# Side-chain swaps in an antibody Fv against a DUF4440 protein

The antibody Fv described here covers a mostly helical surface of a DUF4440 domain-containing protein from Gammaproteobacteria. That surface offers a hydrophobic patch of leucines and phenylalanines, exposed lysines, and the end of a helix where a glutamine leads into an aspartate in the adjoining loop.

Target sequence: MKISSNLSLMRKEWCNAFYTLNIEQLDYLEADWFFSTNGIKFMYKKNQLHKLSVLRGQDASAFSQHKRTESNVEVRELGNLAAVSGVAFIVTPQGSKQINFVESWIKINDSWKLQFQSFEGEG

Starting Fv: VH: QVQLVQSGAEVKKPGASVKVSCKAFGYKFTSRNIHWVRQAPGQGLEWVGWIDPGSGETNYAQKFQGRVTMTRDTSISTAYMELSRLRSDDTAVYYCARLALLDPYHPGFGYWGQGTMVTVSS VL: DIQMTQSPSSVSASVGDRVTIACRASQSIDDELNWYQQRPGKAPQLLIYAADYLVSGVPSRFSGSGSGTDFTLTINSLQPEDFATYYCQQMYDDPQTFGGGTKLEIK

This is the structural model for those sequences.
């Protein structure tokens, strides 16, 4: 299995944009049909960016003390499609959280775009 | 654990100013905005504004523009809200509050100070 | 600004009762609705976020529902500690706004 250096960079850029509330960069990195889900509720791109824009207006540094690390990352790349799975570990001053995730990426015009994210066990 | 501790009750005359403090514990003070919310006796909750303790940037509800000033002292992890030209309808409990991130996309006011009663009377 | 209207303004009920309270937004707020409980003399406490998710540690007798403009908070099998005032709050847009509150009193 191979991981593209461009995909790895785009994943890092997406995380940096998310944790710095860089709405404009998130918009660029996400496909027009992007969504996030816990299997019960769905959050589509426009709603996600709106929520993060409101959060930025309320507390622009809300994620500044969050540290994300990943383990057991597996990449399945086939042509212009990639699936990424793994475990994220989010550490804050108030505690830590472990999240199983799956993401899908698509390459459009030589640029990887995030299609969706799914997270384990959100009730 | 996150805790916000406020200064004691104040009694003021109309036209005076009041300055309420909010000391933060259990997290990096400069990393999160401090919000202020007030509640007149027997009434609902009203958002006043926030301060970013790291930068000192503020954002005030339009109703309070020109009368409220929010500041902080990072050396003692304390935020302040000063309200000037007090009127009787400024009588309220003033809370400081901080957002909790309940999941990646859903904040809520999860941490509140105990409140500071400000009474404005002649 | 988004106006949040709660009803009723007060409810009298007994321990063991089921109570529902309503919150209406002046425009769609999707599911961006929080509920707070405020006991007499205390600061508000967050109970429910995103219309229907319980904050960790909140008893399962509390539930929320709704989307768009109409939301409800339901308390099943009312307990003595539930007699308090309940506020809804929209987090959809700035400025965040609260409902006027619903006081739940012992009958």

All structures and outcomes are computed rather than measured, and each outcome reflects how a structure prediction model rates that mutant's interface. Heavy- and light-chain residues carry the prefixes H: and L:, while target residues have none. Numbering runs sequentially along each chain, without an antibody numbering scheme. Each mutant is made from the best design so far and compared with it.

## H:Asn33 to Thr and L:Tyr53 to Trp

Swapping H:Asn33 to Thr in CDR-H1 and L:Tyr53 to Trp in CDR-L2 makes the modelled interface deteriorate sharply. The threonine keeps the asparagine's hydrogen bonds with the Gln58 backbone and Asp59, and its side chain also bonds to Asp59. The tryptophan still lies against Lys41 but trades a hydrogen bond to Asn38 for packing. These modest changes do not explain so large a drop.

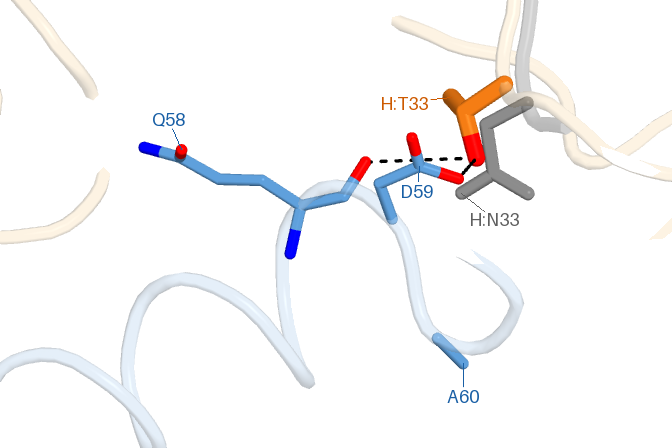
H:Asn33 to Thr beside Gln58, Asp59 and Ala60, with the old side chain gray, the new one orange and target residues blue. In every panel, a dashed line is a polar contact in that particular model; the description keeps to bonds found in a majority of the models.

## H:His35 to Thr and L:Glu32 to Gln

With H:His35 to Thr in CDR-H1 and L:Glu32 to Gln in CDR-L1, the modelled interface deteriorates severely. The histidine hydrogen-bonds to the Gln58 backbone, and the glutamate forms a salt bridge with Lys51 that neutral glutamine cannot make. The mutant has no reliable placement on the target, and either swap could be responsible.

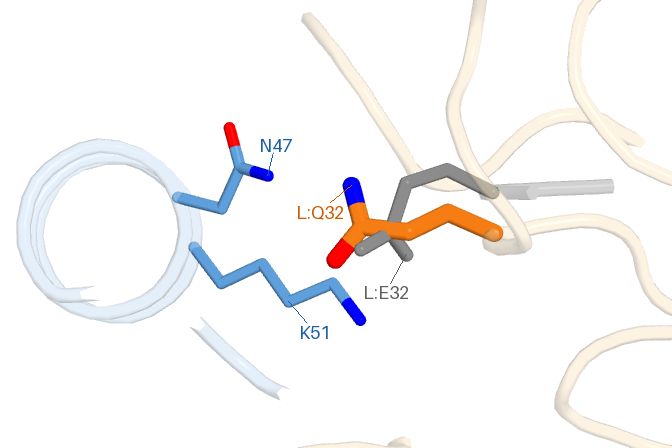
L:Glu32 to Gln, shown with Asn47 and Lys51.

## H:Asn33 to Asp and L:Asp31 to Lys

Combining H:Asn33 to Asp with L:Asp31 to Lys causes a large deterioration and leaves the modelled complex uncertain. Charge repulsion is a plausible cause. One swap puts an acid next to Asp59, and the other puts a positive charge where the CDR-L1 aspartate pairs with Lys41 and Lys51.

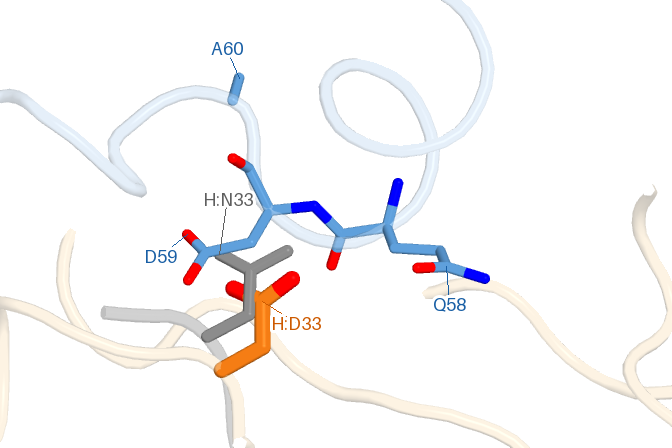
H:Asn33 to Asp near Gln58, Asp59 and Ala60.

## L:Tyr53 to Glu

The swap L:Tyr53 to Glu improves the modelled interface and is carried forward. Where the tyrosine hydrogen-bonds to Asn38 and rests against Lys41, the glutamate forms a salt bridge with Lys41. L:Asp31 gives up its own bridge to that lysine, which suggests that CDR-L2 is a better place from which to meet this charge.

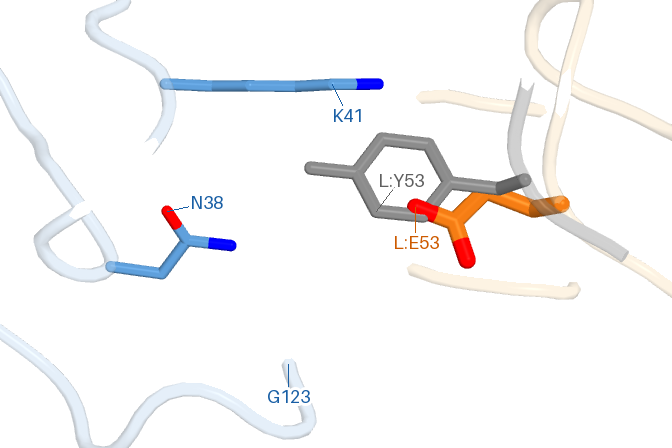
L:Tyr53 to Glu, with Asn38, Lys41 and Gly123.

## H:Asn33 to Ser and H:Leu99 to Phe

When H:Asn33 to Ser accompanies H:Leu99 to Phe in CDR-H3, the modelled interface deteriorates. Serine preserves the asparagine's contacts. The leucine only grazes Gln58 and Asp59, whereas the phenylalanine presses against both and against Leu55. H:Arg32 stops packing against Asp59, so the ring may crowd this spot, but its effect cannot be separated from the serine's.

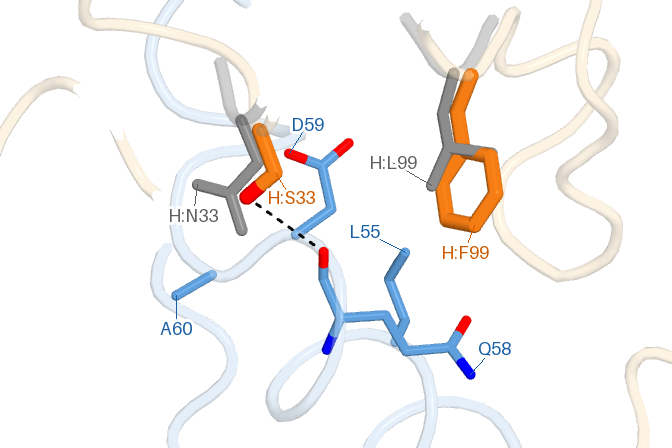
H:Asn33 to Ser and H:Leu99 to Phe among Leu55, Gln58, Asp59 and Ala60.

## L:Asp31 to Gln

Changing L:Asp31 to Gln leaves the modelled interface essentially unchanged, and the swap is not kept. The salt bridge with Lys51 disappears and the glutamine merely brushes Lys41. Meanwhile H:His106 gains a hydrogen bond to Lys51, which may offset the loss.

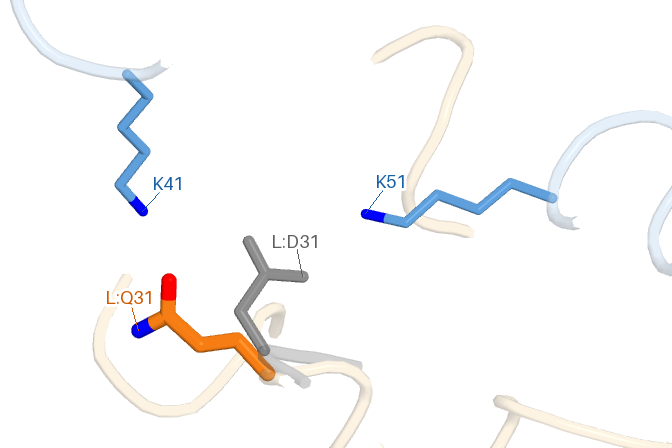
L:Asp31 to Gln, shown with Lys41 and Lys51.

## H:Asn33 to Glu

With H:Asn33 to Glu as the only swap, the modelled interface deteriorates steeply. The asparagine fits against the Gln58 backbone and Asp59, while the mutant's position is too uncertain to assign contacts. A longer, negatively charged side chain probably suits neither the space nor the neighbouring acid.

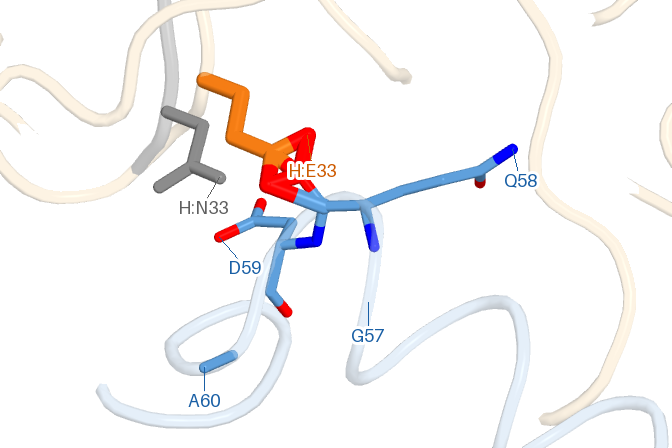
H:Asn33 to Glu beside the stretch from Gly57 to Ala60.

## L:Tyr92 to Leu

In CDR-L3, L:Tyr92 to Leu makes the modelled interface deteriorate greatly. The tyrosine lies against His50 and hydrogen-bonds to it through its own backbone. No dependable complex emerges with leucine. Since leucine has the same backbone groups, the aromatic side chain is probably what is missed.

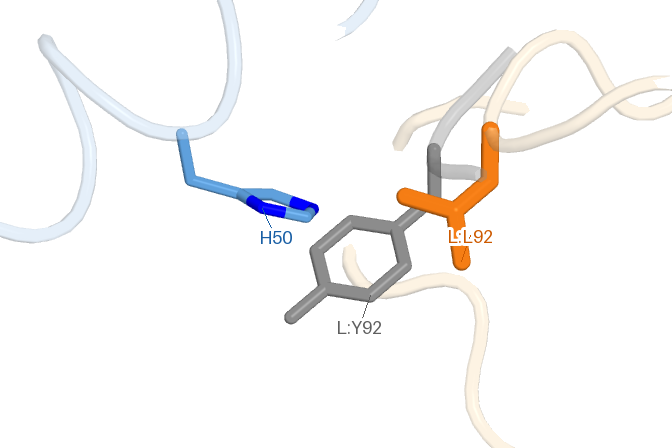
L:Tyr92 to Leu next to His50.

## H:Leu101 to Ile

After H:Leu101 to Ile in CDR-H3, the modelled interface holds about level, so leucine stays. Isoleucine keeps the contacts with Ala62 and Phe63 but not Leu55. Elsewhere, H:Lys28 leaves Gln65 and H:His106 bonds to Lys51. This part of the hydrophobic patch seems to accept either branched shape.

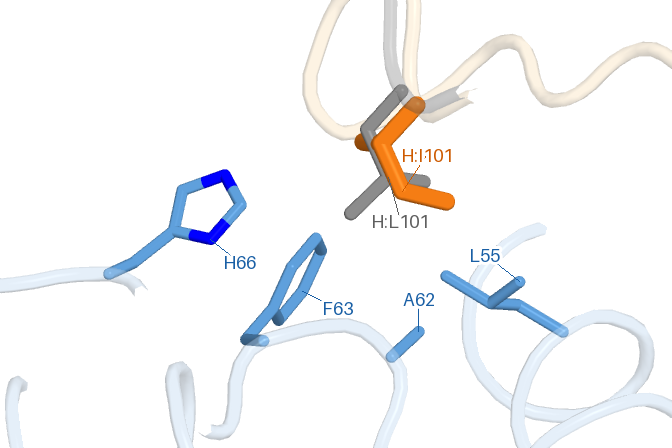
H:Leu101 to Ile, with Leu55, Ala62, Phe63 and His66.

## L:Asp30 to Ala and L:Asp31 to Ser

Together, L:Asp30 to Ala and L:Asp31 to Ser make little difference to the modelled interface, and neither is retained. In the best design so far, L:Asp30 hardly reaches Asn47 and L:Asp31 pairs with Lys51. Neither replacement holds a stable contact, but H:His106 again hydrogen-bonds to Lys51. These acids appear dispensable in this setting.

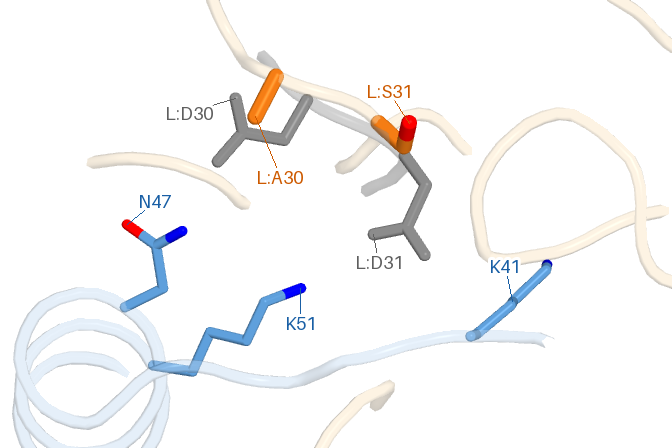
L:Asp30 to Ala and L:Asp31 to Ser, shown with Lys41, Asn47 and Lys51.

## L:Asp31 to Trp and L:Tyr92 to Asn

This mutant carries L:Asp31 to Trp and L:Tyr92 to Asn, and its modelled interface deteriorates. The tryptophan forfeits the Lys51 salt bridge and only skims Lys41 and Phe42. The asparagine keeps the backbone hydrogen bond to His50 but loses the packing. Because L:Asp31 tolerates glutamine and serine, the missing tyrosine ring is the likelier cause, though the bulky tryptophan may contribute.

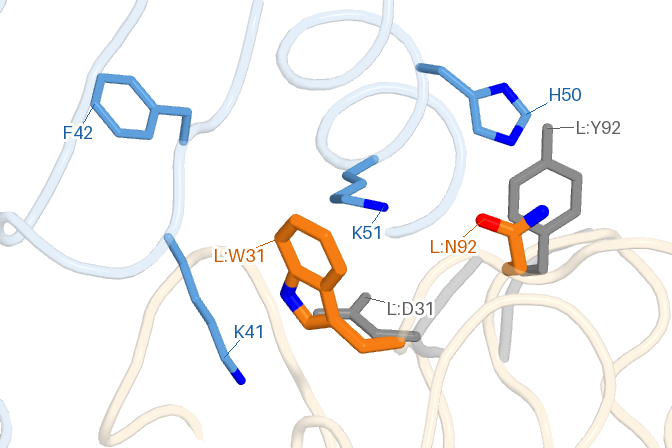
L:Asp31 to Trp and L:Tyr92 to Asn, with Lys41, Phe42, His50 and Lys51.

## L:Asp94 to Ile

With L:Asp94 to Ile in CDR-L3, the modelled interface improves, making this the best design so far. The aspartate's hydrogen bond to Gln58 gives way to packing against Gly57 and Gln58. Glycine leaves the helix surface exposed, and covering it with a nonpolar side chain is probably worth more than the polar contact.

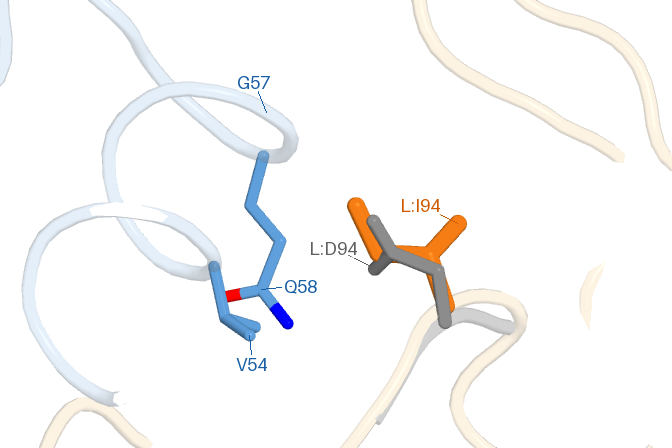
L:Asp94 to Ile near Val54, Gly57 and Gln58.

## L:Asp52 to Trp and L:Gln96 to His

Pairing L:Asp52 to Trp in CDR-L2 with L:Gln96 to His in CDR-L3 makes the modelled interface deteriorate. The tryptophan replaces a salt bridge to Lys41 with packing. The histidine stays against Gln58, as the glutamine does, and adds a hydrogen bond. The lost charge or the added bulk at either site could account for the decline.

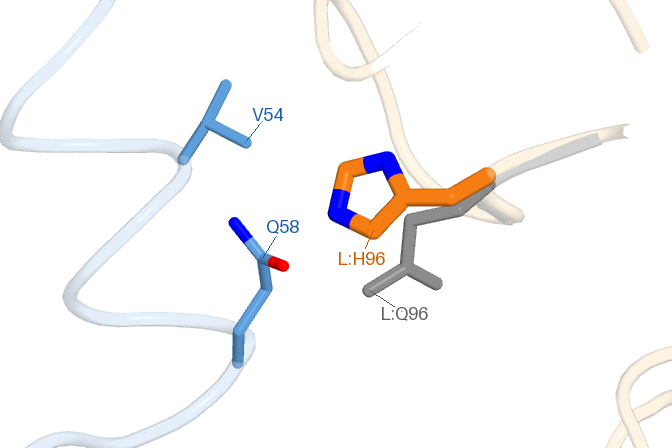
L:Gln96 to His beside Val54 and Gln58.

## H:His35 to Phe and L:Asp52 to Ser

The swaps H:His35 to Phe and L:Asp52 to Ser leave the modelled interface much as it is, and are not adopted. Phenylalanine still touches Gln58 but cannot hydrogen-bond to its backbone, and serine lets go of Lys41. H:Trp50 loses Gly57 and H:Pro107 loses Leu55, while H:Leu99 settles against Asp59 and L:Ile94 against Val54. The new packing may balance the losses.

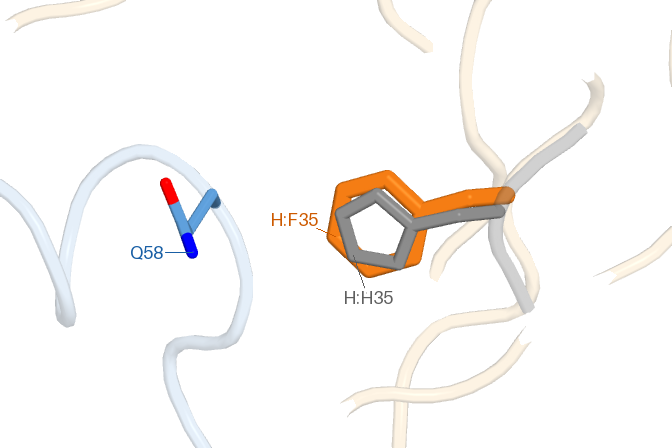
H:His35 to Phe next to Gln58.

## L:Glu32 to Asp and L:Gln96 to Thr

Shortening L:Glu32 to Asp and L:Gln96 to Thr improves the modelled interface, and both swaps are kept. The aspartate holds the salt bridge with Lys51 without packing against it, and L:Asp30 now pairs with that lysine too. The threonine largely withdraws from Gln58. Better-arranged charges around Lys51 or more room at Gln58 could explain the gain, but neither swap is tested alone.

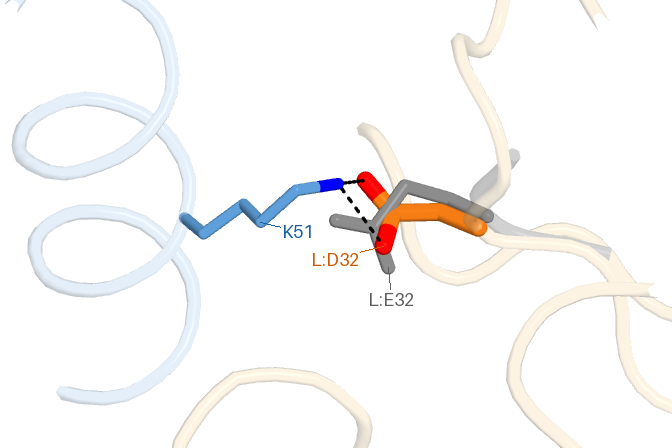
L:Glu32 to Asp beside Lys51.

## The design with L:Asp32, L:Glu53, L:Ile94 and L:Thr96

The best design overall combines L:Glu32 to Asp, L:Tyr53 to Glu, L:Asp94 to Ile and L:Gln96 to Thr with the original heavy chain. Its modelled interface is greatly improved over the start and is predicted with confidence.

Final Fv: VH: QVQLVQSGAEVKKPGASVKVSCKAFGYKFTSRNIHWVRQAPGQGLEWVGWIDPGSGETNYAQKFQGRVTMTRDTSISTAYMELSRLRSDDTAVYYCARLALLDPYHPGFGYWGQGTMVTVSS VL: DIQMTQSPSSVSASVGDRVTIACRASQSIDDDLNWYQQRPGKAPQLLIYAADELVSGVPSRFSGSGSGTDFTLTINSLQPEDFATYYCQQMYDIPTTFGGGTKLEIK

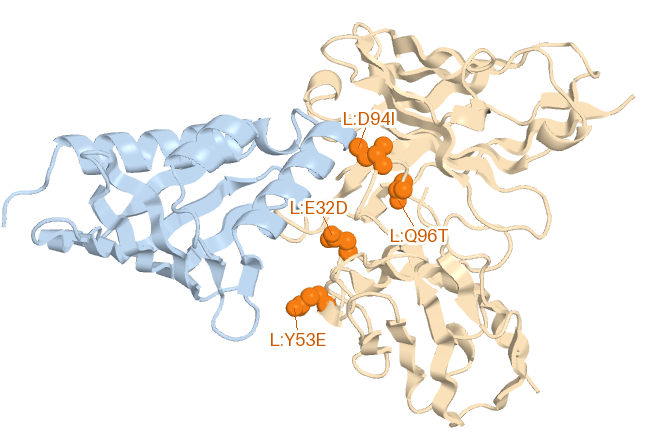
The whole final complex, with the target pale blue, the Fv pale orange and side chains that differ from the start as orange spheres.

## What this target wants from a binder

The predictions favor acids facing the target's lysines: L:Asp52 and L:Glu53 at Lys41, and L:Asp32 at Lys51, supported by L:Asp30 and L:Asp31. Not every acid is needed, since some mutants lacking L:Asp30, L:Asp31 or L:Asp52 hold level.

At the helix end, from Gly57 to Asp59, they favor neutral, polar H:Asn33 and nonpolar L:Ile94, with the small L:Thr96 nearby. H:Arg32 pairs with Asp59, and H:His35 and H:Trp50 supply rings against Gln58. Further along the helix, His50 is best served by aromatic L:Tyr92.

CDR-H3 covers the hydrophobic patch around Phe18, Leu52, Leu55 and Phe63 with H:Leu101, H:Pro104, H:Tyr105 and H:Pro107. Of these, only H:Leu101 is varied, and isoleucine does about as well.

The predictions argue most clearly against an acid in place of H:Asn33 and against removing the ring of L:Tyr92. Every mutant that alters either residue deteriorates. Paired swaps also suggest, less firmly, avoiding a positive charge at L:31, a neutral residue at L:32, and extra bulk at H:99, L:52 or L:96.